# Designing a nanobody against bacterial HPr

This site on the bacterial phosphocarrier protein HPr asks a binder to cover greasy side chains while accommodating the polar ones around them. The target's helices present alanine, valine, leucine and methionines among serines and a lysine, and a neighbouring loop adds a lysine and an arginine.

Target sequence: MKKFEYVIKEPVGIHARPASLLVKEASKFKSNIIIFRDEENANVKRLMSLMALGIKCSETVKFEVEGEDEEIAAEQMEKFCQLNL

Starting nanobody: QVQLQESGGGLVQTGGSLRLSCKASGRFSKIFVMAWSRQAPGKQREFVASIFLKFDITYYSGSVKGRFTVSRDNAKETVYLQMNDLKPEDSAVYYCAADRNPDVEPFSLDYDYWGRGTQVTVSS

Folding the sequences together gives this model.
């Protein structure tokens, strides 16, 4: 299992468009990818669950990545966040 | 309880265009996501495109991105797949799918309802 945290810089937070892009990126990997907002969490590959978290700009989120490709998946997901969130 | 009927398939030359329709009958307002998949002879069914109807959020497989566009007409309870710049590798039976569960993975083929398919054949 790989873990990382990220502070959201996207002004609208993880709204519909940023959420749809995050889902697309996560869907490239076989690993299970879970995002946490405090005590709530969602499977990042599931658009509606991700949007329901209501993650806003300046919030810190945590990712947990587990699977056969977890190393590359966690690395790419963190890079995606840095470039797009 | 949801019935899906595809139409608009046919024979077209490479570089041509076709527009597929998928009409949903019964409880269209309860459908959250609709999708297109395809299956060529001897191959596994593959994801093509999906649309989350409430938000108009769309996803496309890499092999069709930029050439195919999904759209919908709520009054006709229909989703469309516009296929442009068709290639021989696009030849397949195209299936419409739908799900009333909002919590599906958009690139998967895990849908509750399926149509019977329409044949698309792209000649060289």

Residues are numbered sequentially along each chain, not by an antibody scheme, and all mutations are in the binder. Every structure and binding change here is a computational prediction, not an observation.

Initially, the binder's CDR2 (F52, F55, I57, Y59) covers target A16, S20, V23, L47, M48 and M51, while CDR3 reaches from target K45 and R46 to K24 and S27. Each trial is compared with the parent sequence, the best design up to that point.

## Trial 1: F55S and F107V

With F55S and F107V, the predicted effect is strongly negative. In the parent, F55 lies against target M48 and M51, and F107 against target K24 and S27. The variant cannot be placed reliably. Losing aromatic surface is a plausible cause, though either site could be responsible.

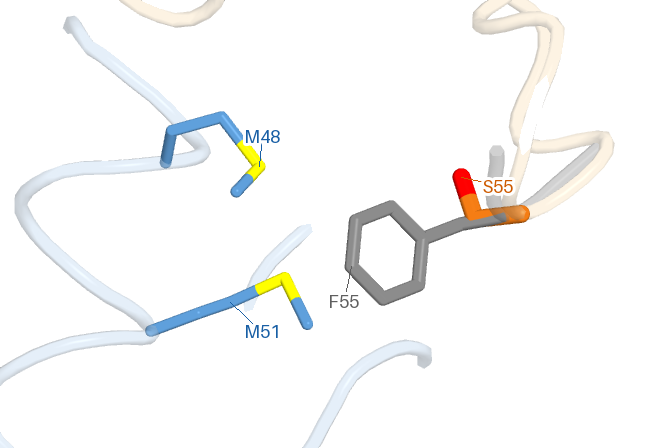
F55S by target M48 and M51, with the variant laid onto the parent's pose, the old side chain gray, the new one orange and target residues blue. These views use one predicted model apiece and draw its polar contacts as dashes; the text counts only contacts that most of the models share.

## Trial 2: Y59S and E105D

Combining Y59S with E105D ranks far lower. Y59 originally hydrogen-bonds to the backbone of target S20 and rests on S20 and V23, while E105 lies along target K45 and R46. Both replacements are shorter and may fall out of reach, but the modelled complex is too uncertain to tell.

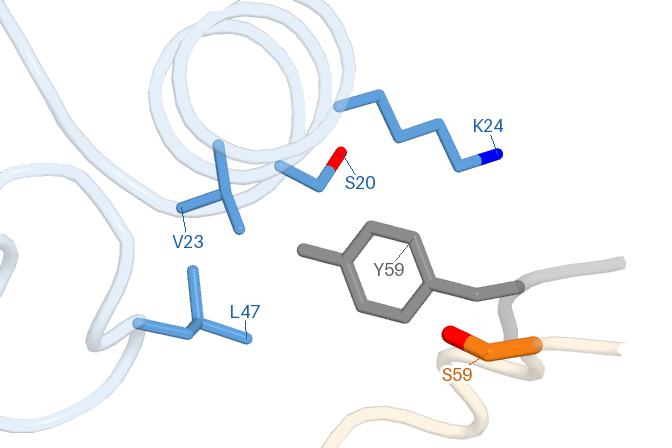
Y59S with target S20, V23, K24 and L47.

## Trial 3: F32Y and F55W

F32Y and F55W together are predicted to be harmless, ranking about level with the parent, which stays. Position 32 in CDR1 makes no lasting target contact with either ring. W55 covers target M48 and M51 as phenylalanine does, so the extra bulk seems to add little.

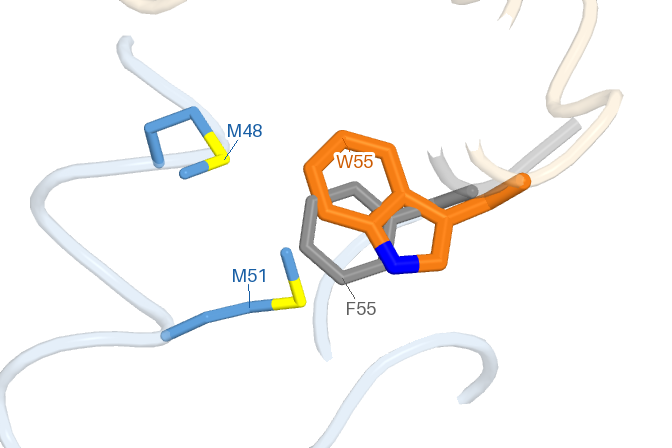
F55W with target M48 and M51.

## Trial 4: D103S

D103S is expected to hurt badly. D103 in CDR3 lies against target R46, hydrogen-bonds to it through the binder's backbone, and also bonds to target S49. With serine, no dependable binding geometry emerges, suggesting that the aspartate anchors the loop beside this positively charged patch.

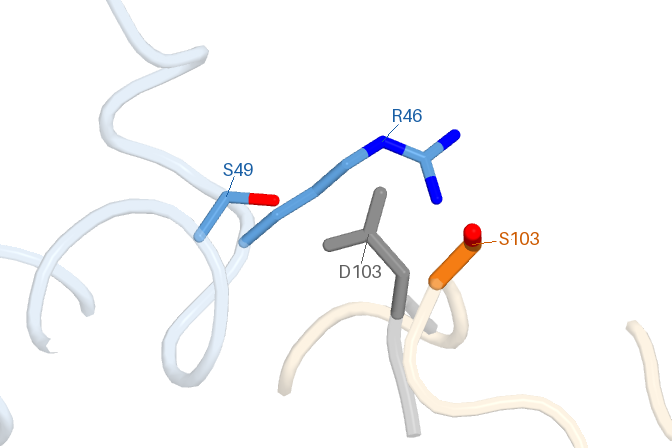
D103S by target R46 and S49, with the variant laid onto the parent's pose.

## Trial 5: F55L and Y59F

The pair F55L and Y59F ranks higher and becomes the parent sequence. L55 keeps target M48 but gives up M51. F59 loses the hydrogen bond to target S20, still rests on S20 and V23, and now reaches L47. A nonpolar ring may suit this patch better, although the trial cannot separate the mutations.

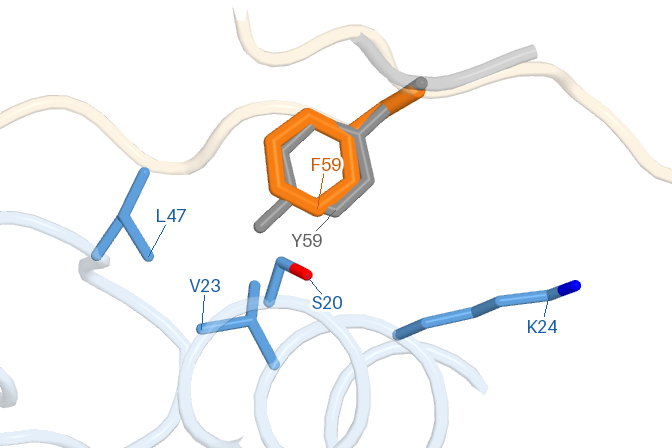
Y59F with target S20, V23, K24 and L47.

## Trial 6: F59Y and E105D

F59Y with E105D is predicted to be very harmful. Y59 regains its bond to target S20 and trades L47 for K24. E105 in the parent hydrogen-bonds to target N43 and lies along K45 and R46, whereas D105 loses that bond and only grazes the basic pair. Reach may matter as well as charge, but the tyrosine could also explain the drop.

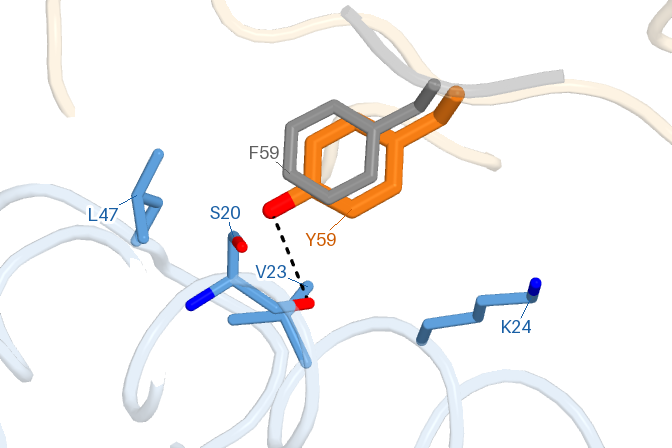
F59Y with target S20, V23, K24 and L47.

## Trial 7: F52Y

F52Y ranks about the same and is not kept. Either ring sits on target L47. Elsewhere, E105 gains a salt bridge to target R46, and D103 exchanges its backbone bond to R46 for a bond to the backbone of target S49, with no apparent net benefit.

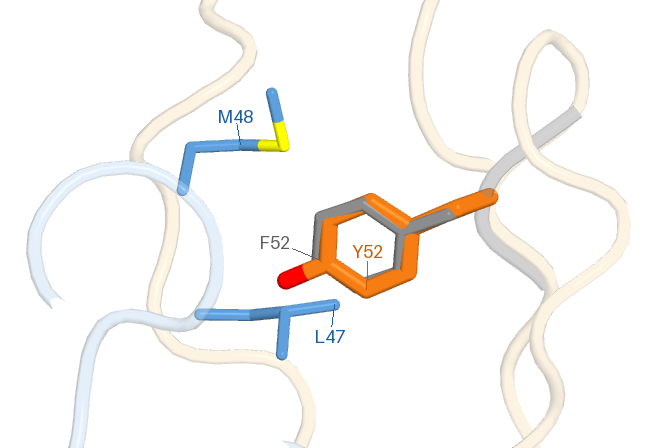
F52Y with target L47 and M48.

## Trial 8: P106V

P106V is expected to help and is carried forward. Valine keeps proline's contact with target V23 and adds a backbone-to-backbone hydrogen bond with target K45. Proline has no amide hydrogen to donate, so freeing this backbone is a likely explanation. F59 also gains contact with target K24, and the binder's K65 no longer sits near that like charge.

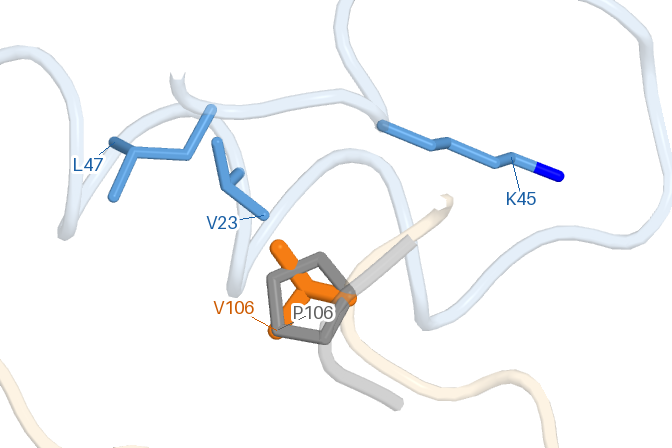
P106V with target V23, K45 and L47.

## Trial 9: I57N

For I57N, the predicted effect is sharply negative. Isoleucine rests on target A16 and L47. Asparagine keeps L47 and hydrogen-bonds to target S20 and the backbone of A16, while K65 returns near target K24. The new bonds probably fail to repay the cost of taking a polar amide out of water and losing hydrophobic cover.

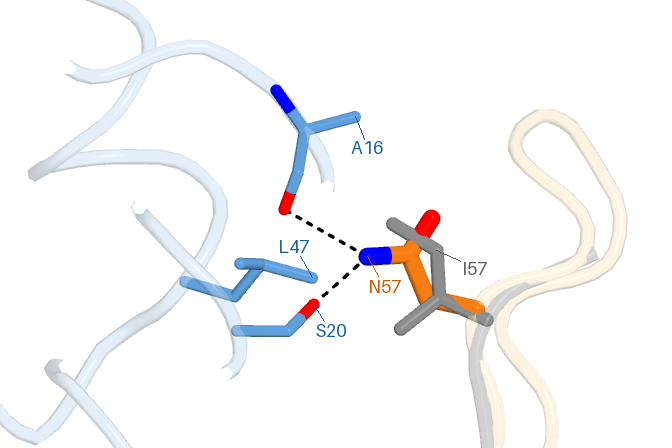
I57N with target A16, S20 and L47.

## Trial 10: L55V and V104I

Together, L55V and V104I are predicted to be helpful, and both join the parent sequence. V55 meets target M48 as leucine does, and position 104 only brushes target K45, R46 and L47 before and after. V106 gains contact with target L47, hinting at a better-seated loop, but neither mutation can be credited alone.

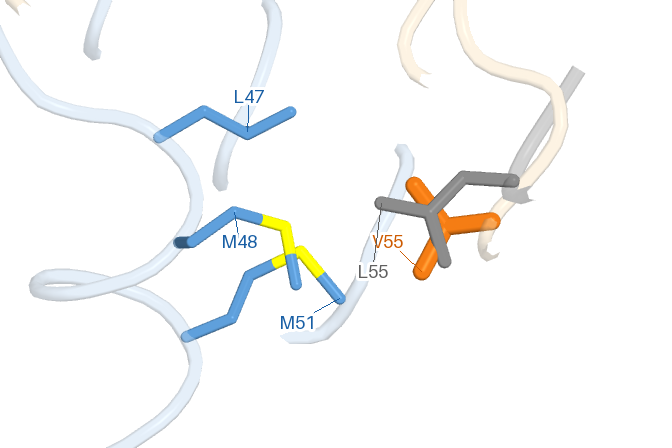
L55V with target L47, M48 and M51.

## Trial 11: V106P

Restoring proline with V106P ranks much lower. Contact with target V23 survives, but the L47 contact and the backbone bond to K45 disappear. E105 loses its bond to target N43, though it gains a salt bridge to R46, and F59 and P102 lose target K24 and M48 respectively. The backbone bond appears to help position the wider interface.

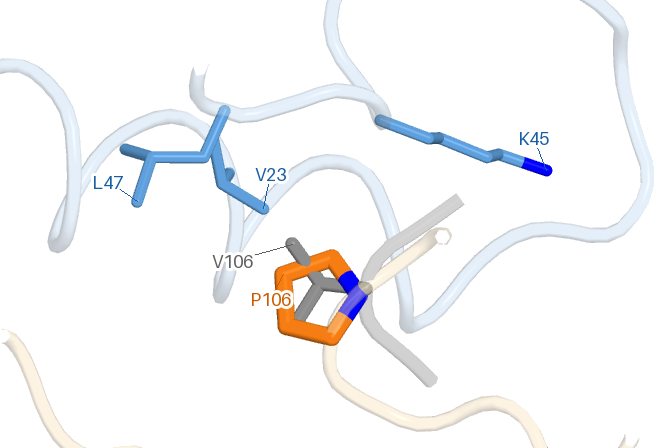
V106P with target V23, K45 and L47.

## Trial 12: V55A and V106H

V55A plus V106H is expected to hurt severely. The parent's valines cover target M48 (position 55) and V23 and L47 (position 106), and the variant has no trustworthy docked arrangement. Alanine may be too small, or histidine too bulky and polar.

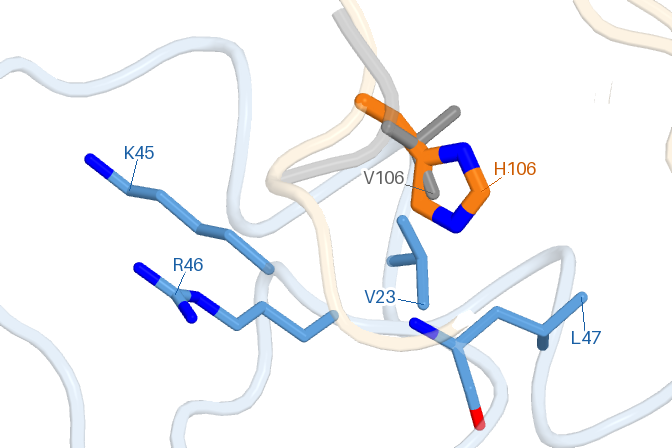
V106H with target V23, K45, R46 and L47.

## Trial 13: F59S

F59S is predicted to be highly harmful. Phenylalanine spans target S20, V23, K24 and L47, whereas serine holds no persistent contact. The ring apparently bridges these helical segments in a way a small polar group cannot.

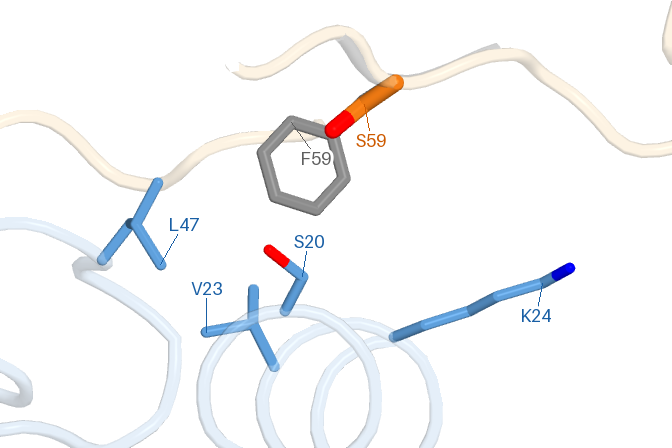
F59S with target S20, V23, K24 and L47.

## Trial 14: F52M and I104L

The variant carrying F52M and I104L ranks lower. M52 retains target L47 but loses M48, and L104 no longer brushes L47. I57 and P102 lose target A16 and M48 respectively, and D103 loses its backbone bond to target R46. Either shape change could be loosening the fit.

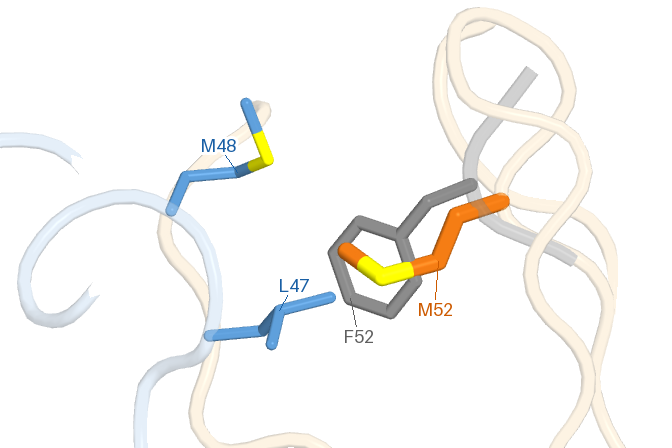
F52M with target L47 and M48.

## Trial 15: F59Y

On its own, F59Y has a strongly negative predicted effect. Tyrosine bonds to the backbone of target S20 and keeps S20, V23 and L47, but both it and F107 lose target K24. Accommodating the hydroxyl may shift the packing, at a cost the hydrogen bond does not recover.

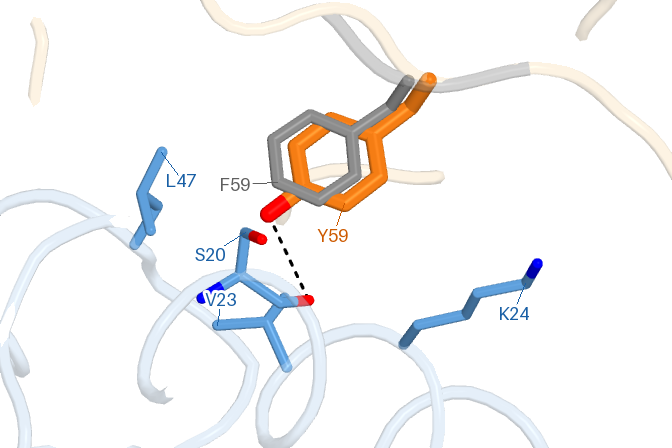
F59Y with target S20, V23, K24 and L47.

## Trial 16: F107N

F107N ranks far below the parent. The ring lies against target K24 and S27, while asparagine scarcely reaches S27. V106 also loses target L47, although I57 gains S20. Lysine has a long hydrocarbon stem, which probably explains why a ring suits this polar-looking spot.

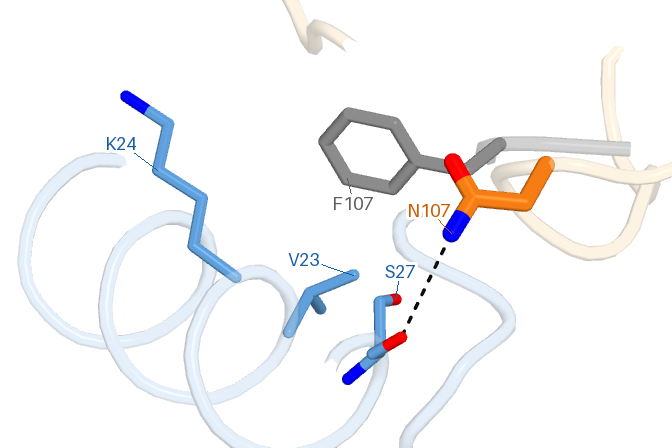
F107N with target V23, K24 and S27.

## Trial 17: F59L and F107W

F59L with F107W is expected to hurt considerably. L59 keeps target S20 and V23 but loses K24 and L47, while W107 adds V23 to K24 and S27. V106 loses target L47, and new contacts appear with target M48, M51 and N43. Thinner cover of L47 may outweigh these gains, but neither mutation is isolated.

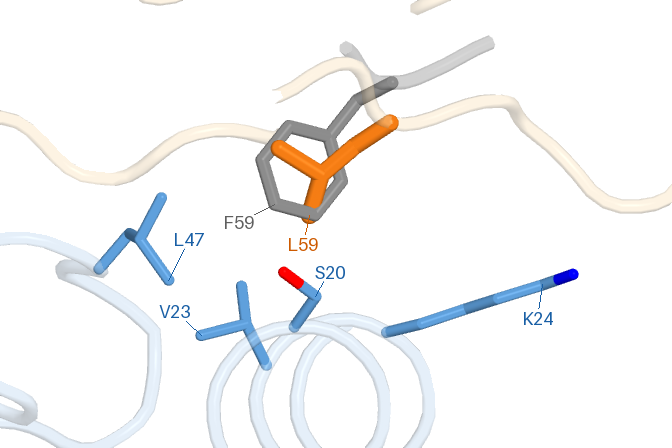
F59L with target S20, V23, K24 and L47.

## Trial 18: D99N

D99N ranks higher and is kept. This CDR3 position has no stable target contact as either aspartate or asparagine, so contacts do not explain the gain. Removing the charge might affect the loop's shape.

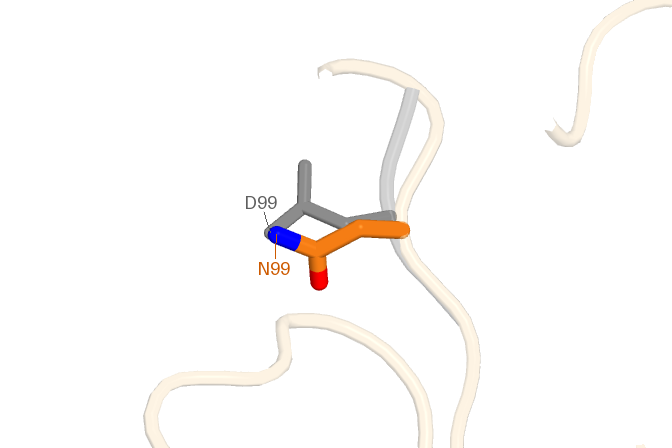
D99N, with no target residue close enough to be drawn.

## The resulting design

The best design carries F55V, Y59F, D99N, V104I and P106V. It ranks far higher than the start, with a confidently predicted interface.

Final sequence: QVQLQESGGGLVQTGGSLRLSCKASGRFSKIFVMAWSRQAPGKQREFVASIFLKVDITFYSGSVKGRFTVSRDNAKETVYLQMNDLKPEDSAVYYCAANRNPDIEVFSLDYDYWGRGTQVTVSS

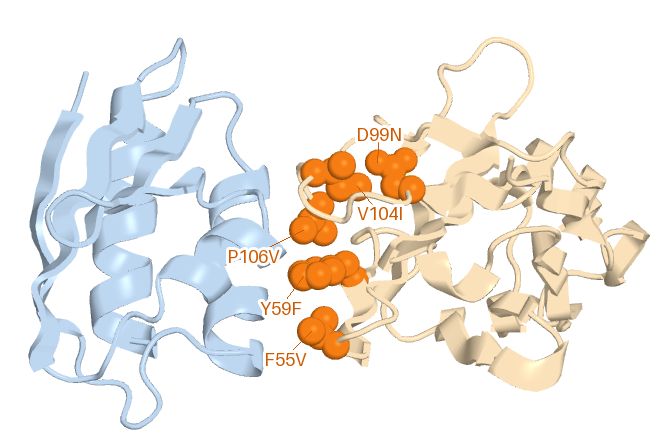
The whole final complex, with the target pale blue, the binder pale orange and side chains that differ from the start as orange spheres.

## What this target wants from a binder

The predictions favor hydrophobic cover over the target's helices. Binder position 59 does best with phenylalanine across target S20, V23, K24 and L47, and position 57 with isoleucine on A16 and L47. Position 52 accepts phenylalanine or tyrosine on target L47, and phenylalanine at 107 suits target K24 and S27. Valine at 55 is enough for target M48, though this position is never varied alone.

Along the target's basic loop, the predictions favor D103 bonding to R46 and S49, and valine at 106 pairing with the K45 backbone while covering V23 and L47. E105 reaches target N43, K45 and R46, but the evidence against shortening it comes only from paired mutations. Away from the contacts, asparagine is preferred to aspartate at 99.

The computed results argue against proline at 106, serine at 103, and small polar replacements at 57, 59 or 107. They also disfavor trading hydrophobic fit for an extra side-chain hydrogen bond, as with N57 and Y59.